Reading an antibody interface with a probable Fe(2+)-trafficking protein

The starting design is an antibody Fv modelled astride a loop of its target, the probable Fe(2+)-trafficking protein, with the light chain reaching a second loop. All structures and binding effects here are computed, not measured, and may be mistaken.

Target: MSRTVFCHYQQSDAEGLDFVPYPGELGQRIFAHIGKTAWQAWLAHQTMLINENRLSPRDPKHRAFLETELQKFLFERNADKPDGYVAPLGEE

Starting design: VH: QVQLVQSGAEVKKPGASVKVSCKAFGYTFTDYDMHWVRQAPGQGLEWVGWITRDGSSTNYAQKFQGRVTMTRDTSISTAYMELSRLRSDDTAVYYCARHDNLQLSLDIWGQGTMVTVSS VL: DIQMTQSPSSVSASVGDRVTIACRASESVLLYLNWYQQRPGKAPQLLIYAASKLHSGVPSRFSGSGSGTDFTLTINSLQPEDFATYYCQQDWSDESTFGGGTKLEIK

This is the structural model for those sequences.
Amino acid sequence: MSRTVFCHYQQSDAEGLDFVPYPGELGQRIFAHIGKTAWQAWLAHQTMLINENRLSPRDPKHRAFLETELQKFLFERNADKPDGYVAPLGEE
Amino acid sequence: QVQLVQSGAEVKKPGASVKVSCKAFGYTFTDYDMHWVRQAPGQGLEWVGWITRDGSSTNYAQKFQGRVTMTRDTSISTAYMELSRLRSDDTAVYYCARHDNLQLSLDIWGQGTMVTVSS
Amino acid sequence: DIQMTQSPSSVSASVGDRVTIACRASESVLLYLNWYQQRPGKAPQLLIYAASKLHSGVPSRFSGSGSGTDFTLTINSLQPEDFATYYCQQDWSDESTFGGGTKLEIK
């Protein structure tokens, strides 16, 4: 097994990423606290956002929007939920 | 068939302008950004700039700021790059290239347009 | 902007050889690194995106690796059609930049 992290998205131990996937302090936070499976779920969600909102990720405004959504998706989903509660996929 | 077809070769004098066209076939033009890349004879690739898929935003390499304008006409699926105040060191092949917003790469390239600047 | 340095600038090799081309960024580009092949007289073609992912239709003898600042393109068992110039490109910063190219020549 490669590295194990306590995944904040899954609220359980998970296989960690092999590399820092994003720049800056946010990237370090993701590397330390987000499992590989959760990161793949974010990438799928990001694809949906790009397509539905017709984003161009090289555009600074669109990049900023995606960064905000990344933080919401990975870190704000379960912040105040009771122990053991898991929202169905796609609910906010 | 997905392809980009560019306008023909141009010969220009120093100080003139050139406008290169790039027509898209076989895909939804407004789903992809367009980049422009040039290559001087015997040299490497040099990024010139991009225009977003809806045409609302552009970004140019610093050395071309003030001399390049990128536009697109979605009604005819065509992108344009205009370079003004030409110099002899602008002699190059100019490529348009489609940018995939999921892969973040230039996945389809035009055939190139030779622009020669000479007195 | 981010400077991309390729090495070597040229390499001579034979059909069947394994060749490795390096690309170094002056600052981290994470995984936003692409590789292109350009045959003489032709437009470039995408080989690899996101440092290691093969573009559709690219033979499996091509592979990419690396992250951050140091990247490698490897060609296993060279074929006659592989003699071309190879470019890396970072697609991270506001101004995208290419490496200087590596010309792969028949020995």

Numbering runs sequentially along each chain. Heavy-chain Asp31 forms a salt bridge with target Arg54, heavy-chain Asp33 hydrogen-bonds to target Ser56, and light-chain Asp91 pairs with target Arg58. Light-chain leucines cover target Phe19, Tyr22 and Pro23. This design is the template until a candidate outranks it.

What happens with heavy-chain p.Asp33Arg and p.Asn101Arg, in CDR-H1 and CDR-H3? The result is a large predicted loss. Both original residues contact target Ser56, and the candidate cannot be placed reliably. Two long cations plausibly fit poorly between target Arg54 and Arg58.

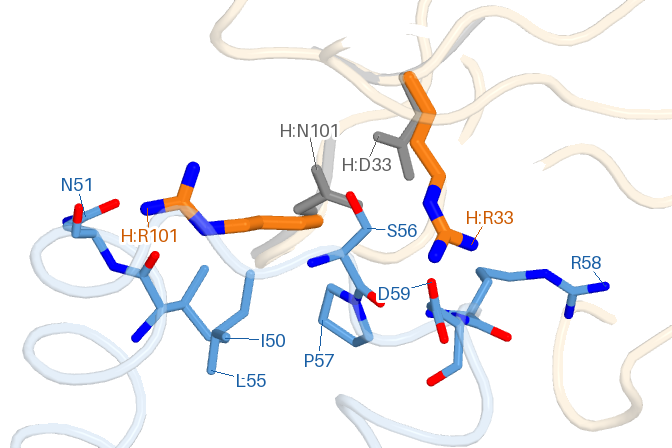
Heavy-chain p.Asp33Arg and p.Asn101Arg are overlaid on the template's pose near target Ser56 and Arg58, with old side chains gray, new ones orange and target residues blue. Throughout, dashed lines are the polar contacts of just the one model drawn; the description keeps to bonds found in a majority of the models.

How do heavy-chain p.Arg53Ile and light-chain p.Leu31Gln fare? Together they are predicted to be deleterious. In the template, the CDR-H2 arginine hydrogen-bonds to the backbone of target Ile50, Arg54 and Leu55, while the CDR-L1 leucine rests against target Phe19. No dependable arrangement emerges, perhaps because isoleucine's side chain cannot donate those bonds and glutamine is less hydrophobic.

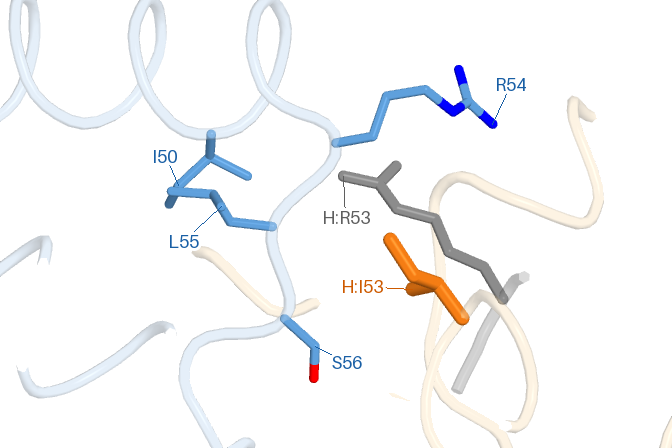
Heavy-chain p.Arg53Ile appears beside target Ile50, Arg54 and Leu55.

What about heavy-chain p.Asn101Tyr alone? This candidate is less likely to bind, by the model. Asparagine lies against target Ser56 and Pro57; tyrosine keeps Pro57, reaches Ile50 and hydrogen-bonds to Asn51. Meanwhile, heavy-chain Leu102 loses target Ile50, suggesting that the ring gains contacts at its neighbor's expense.

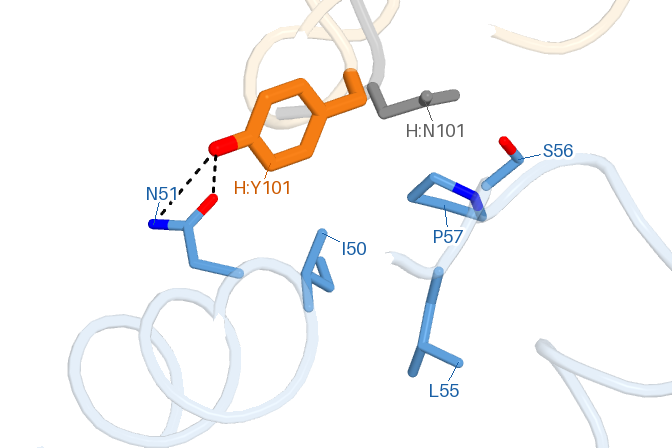
Heavy-chain p.Asn101Tyr is shown with target Ile50, Asn51 and Pro57.

What follows from light-chain p.Leu30Trp and p.Trp92Asp? A loss is predicted. The new CDR-L1 tryptophan adds target Pro21, but the CDR-L3 aspartate gives up packing against target Pro23 and Arg63 and a backbone hydrogen bond to the latter. Heavy-chain Asn101 also leaves target Ser56. These losses may outweigh the added contact.

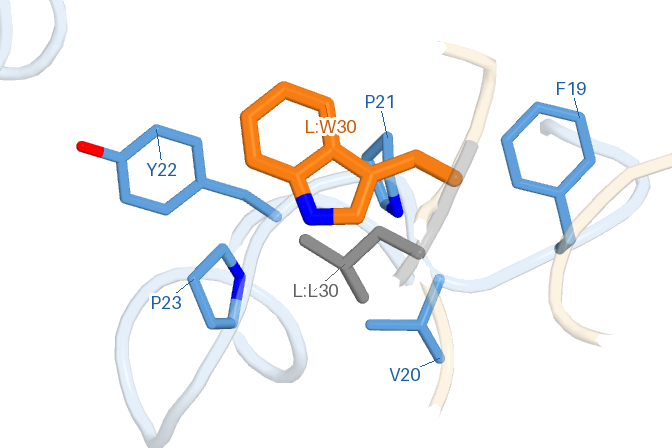
Light-chain p.Leu30Trp is drawn with target Pro21, Tyr22 and Pro23.

Does heavy-chain p.Thr52Asn, in CDR-H2, matter? It is predicted to be neutral, so the template stays. Threonine only grazes target Ser56 and Asp59, whereas asparagine's amide hydrogen-bonds to Asp59. Heavy-chain Thr30 gains a bond to target Arg54, but light-chain Asp91 loses packing against target Arg58, possibly balancing the account.

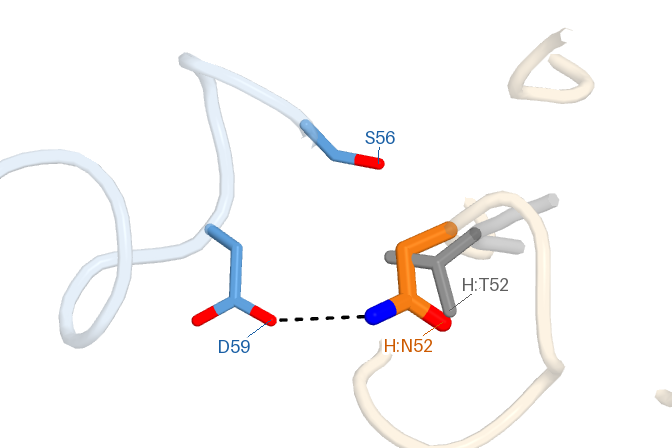
Heavy-chain p.Thr52Asn sits by target Ser56 and Asp59.

How does CDR-H1 respond to heavy-chain p.Asp31Trp with p.Asp33Gln? The pair is predicted to be strongly deleterious. It removes the acidic partners of target Arg54 and Ser56, and no convincing complex results. Negative charge probably matters beside this arginine-rich loop.

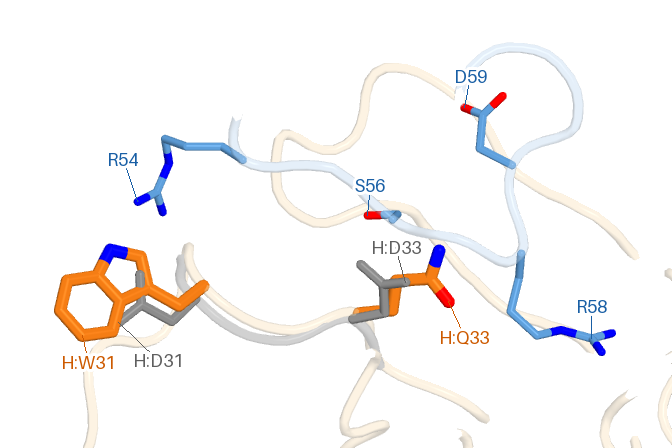
Heavy-chain p.Asp31Trp and p.Asp33Gln are overlaid on the template's pose near target Arg54 and Ser56.

And heavy-chain p.Asp33Ser with light-chain p.Asp94Gln? Binding becomes less likely, by the model. The former aspartate bonds to target Ser56, and the latter, through its backbone, to target Arg58. With the candidate's placement uncertain, weaker charge attraction is only a possible explanation.

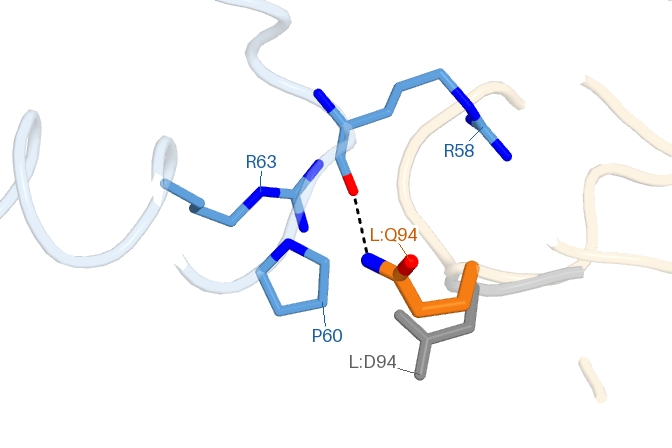
Light-chain p.Asp94Gln appears with target Arg58, Pro60 and Arg63.

What if heavy-chain p.Arg53Ile comes with light-chain p.Glu95Asp? This is a predicted loss. Isoleucine touches target Ser56 but lacks arginine's bonds to the target backbone, and the shortened CDR-L3 acid loses a marginal contact with target Arg58. Light-chain Asp94 gains a salt bridge to target Arg63, apparently too little when heavy-chain Thr30, Trp50 and His99 also shed contacts.

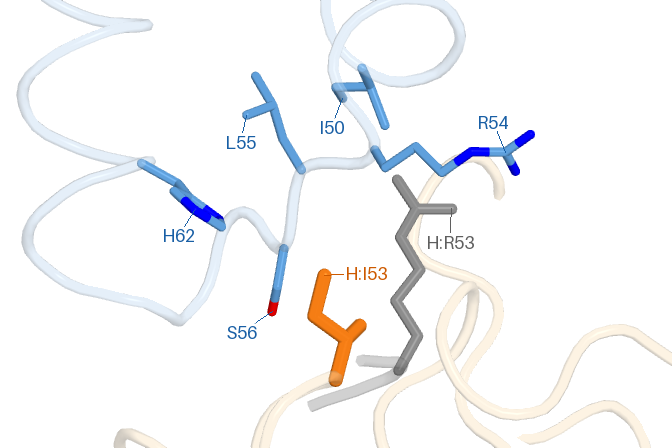
Heavy-chain p.Arg53Ile is shown near target Arg54, Leu55 and Ser56.

What does heavy-chain p.Asp33His do by itself? It brings a large predicted loss, with no trustworthy placement. The small carboxylate that accepts a hydrogen bond from target Ser56 becomes a bulkier, mostly neutral ring. Since candidates with arginine, glutamine and serine here also rank lower, aspartate's charge and shape seem particularly suitable.

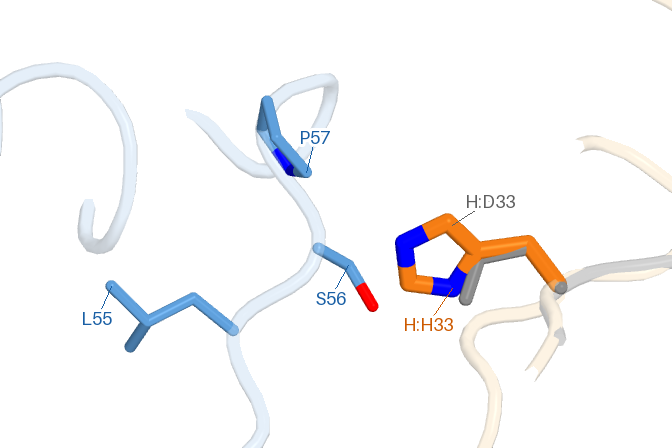
Heavy-chain p.Asp33His is overlaid on the template's pose beside target Leu55, Ser56 and Pro57.

Where do heavy-chain p.His99Tyr and light-chain p.Trp92Tyr lead? They give a predicted gain, and both enter the template. The CDR-H3 tyrosine lies against target Arg58 as histidine did, perhaps offering the cation a better aromatic face. The light-chain tyrosine keeps target Pro23 but releases Arg63, while light-chain Leu30 and framework Ser67 pick up target Val20 and Phe19, respectively. Neither substitution can claim the credit alone.

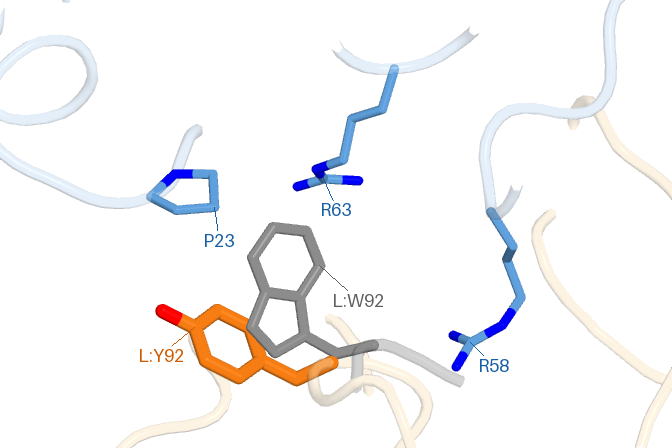
Light-chain p.Trp92Tyr is drawn with target Pro23, Arg58 and Arg63.

How does this template take heavy-chain p.Arg53Gly and p.Tyr99His? The candidate is far less likely to bind, by the model, and its position is unresolved. Glycine removes the side chain that lies along target Arg54 and bonds to the Leu55 backbone, while histidine returns to the position facing target Arg58. Either could contribute.

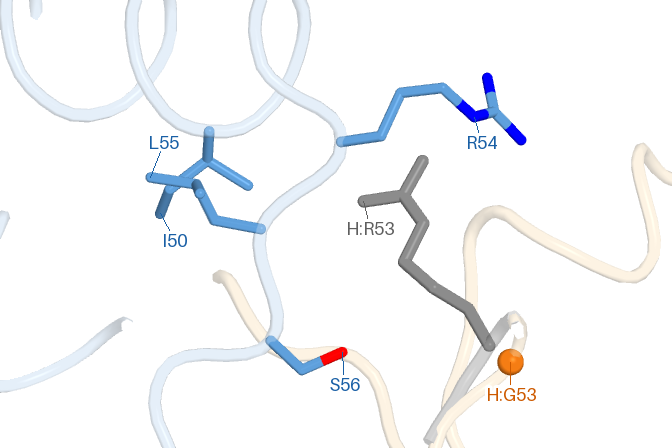
Heavy-chain p.Arg53Gly is overlaid on the template's pose near target Arg54 and Leu55.

What comes of heavy-chain p.Arg53Glu with p.Ser57His, both in CDR-H2? The predicted loss is large, and no reliable complex emerges. The serine only brushes target Asp59. The arginine sits near the like charge of target Arg54, so an acid might seem attractive, but glutamate cannot donate a hydrogen bond to the backbone, which may matter more.

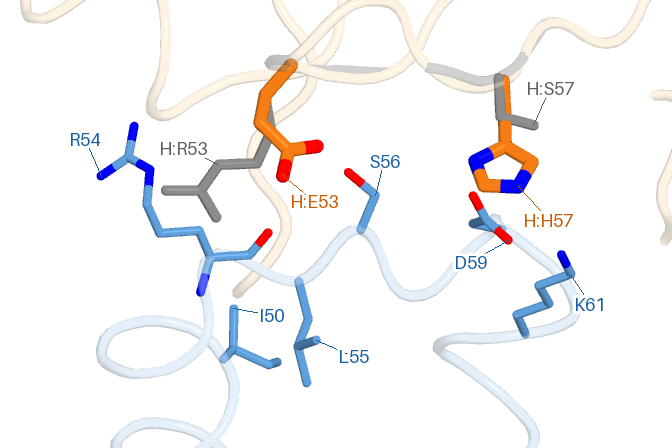
Heavy-chain p.Arg53Glu and p.Ser57His are overlaid on the template's pose near target Arg54 and Asp59.

What about heavy-chain p.Thr52Asn together with light-chain p.Tyr92Leu? The pair is predicted to be beneficial and is carried forward. Asparagine trades packing against target Ser56 for a hydrogen bond to Asp59, and leucine preserves the nonpolar contact with target Pro23. Heavy-chain His35 and Asn101 gain contact with target Arg58 and Ser56, respectively, although two light-chain backbone bonds to that arginine disappear. The asparagine was neutral on an earlier template, so the gain could reflect the leucine, the pairing or the new surroundings.

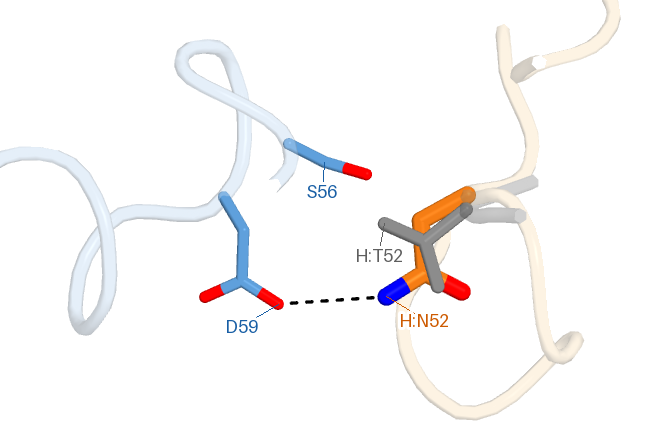
Heavy-chain p.Thr52Asn appears beside target Ser56 and Asp59.

How do heavy-chain p.Arg53Gly and light-chain p.Asp91Asn compare with that template? They are predicted to be strongly deleterious. Glycine makes no lasting target contact, and the CDR-L3 salt bridge to target Arg58 becomes a hydrogen bond from a neutral amide. Light-chain Ser93 regains its backbone bond to that arginine, but two anchors are probably weakened at once.

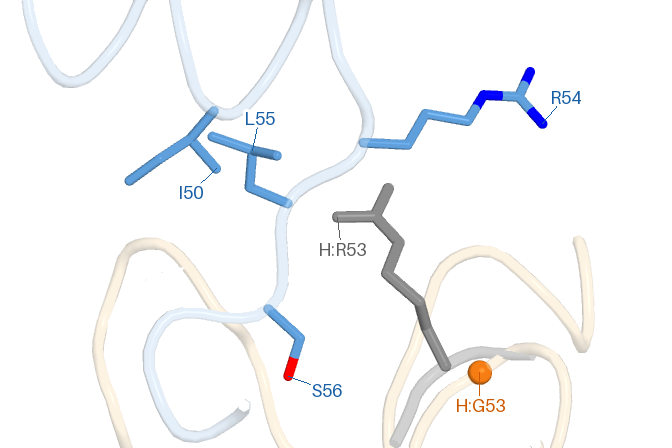
Heavy-chain p.Arg53Gly is shown with target Ile50, Arg54 and Leu55.

And heavy-chain p.Arg53Tyr alone? By the model, binding is much less likely. Tyrosine touches target Arg54, Ser56 and His62, and bonds to the backbone of Arg54 instead of Leu55. These contacts do not readily explain the drop, though arginine's particular reach and bonding geometry may count.

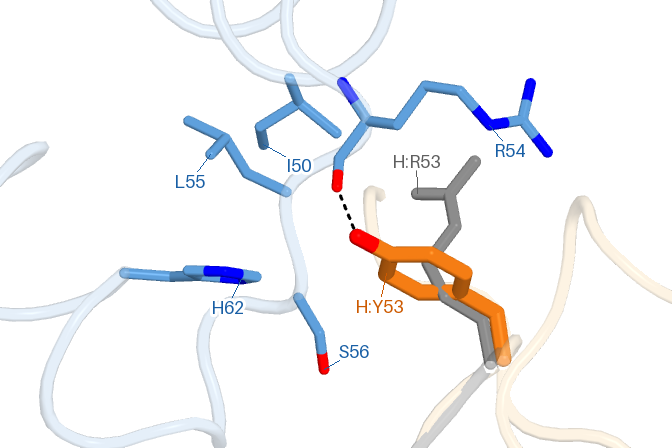
Heavy-chain p.Arg53Tyr is drawn among target Arg54, Ser56 and His62.

What does heavy-chain p.Leu102Ile change in CDR-H3? It yields a predicted gain and joins the template. Both isomers rest against Thr47 and Ile50 on a target helix, so the contacts leave the difference unexplained. Branching nearer the backbone might improve the fit or steady the loop.

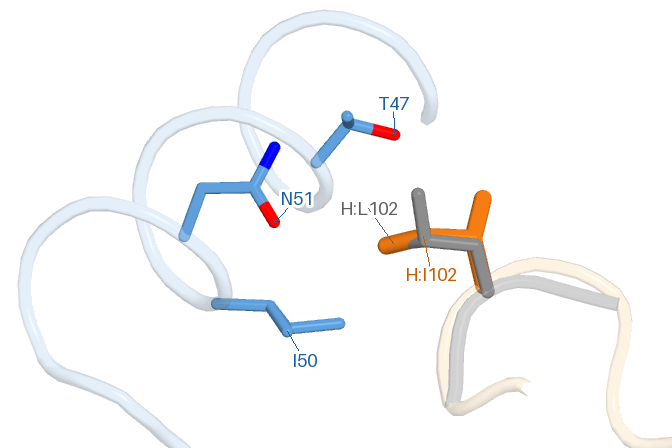
Heavy-chain p.Leu102Ile sits by target Thr47, Ile50 and Asn51.

The best design overall carries heavy-chain p.Thr52Asn, p.His99Tyr and p.Leu102Ile with light-chain p.Trp92Leu. By the model, it is far more likely to bind than the starting design.

Final design: VH: QVQLVQSGAEVKKPGASVKVSCKAFGYTFTDYDMHWVRQAPGQGLEWVGWINRDGSSTNYAQKFQGRVTMTRDTSISTAYMELSRLRSDDTAVYYCARYDNIQLSLDIWGQGTMVTVSS VL: DIQMTQSPSSVSASVGDRVTIACRASESVLLYLNWYQQRPGKAPQLLIYAASKLHSGVPSRFSGSGSGTDFTLTINSLQPEDFATYYCQQDLSDESTFGGGTKLEIK

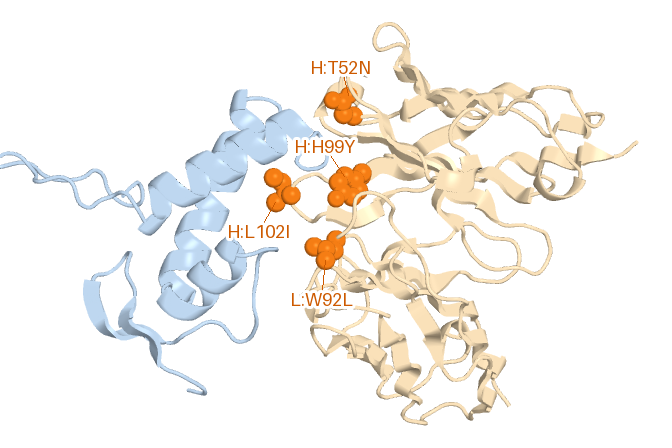
The final complex shows the target in pale blue and the antibody in pale orange, with side chains that differ from the start as orange spheres.

What, then, does this target want? The predictions favor short acids along its basic loop: heavy-chain Asp31 for target Arg54, heavy-chain Asp33 for target Ser56, and light-chain Asp91 and Asp94 for target Arg58 and Arg63. They also favor heavy-chain Arg53 as a donor to the target backbone. The preferred combination sets aromatic heavy-chain Trp50 and Tyr99 against target Arg58, and the amide of heavy-chain Asn52 beside target Asp59.

Around that polar center, the predictions favor moderate-sized nonpolar side chains: heavy-chain Ile102 on the target helix, and light-chain Leu30, Leu31 and Leu92 over target Phe19 to Pro23. They argue against removing the acids, replacing heavy-chain Arg53 or enlarging heavy-chain Asn101, even when the replacement reaches more of the target.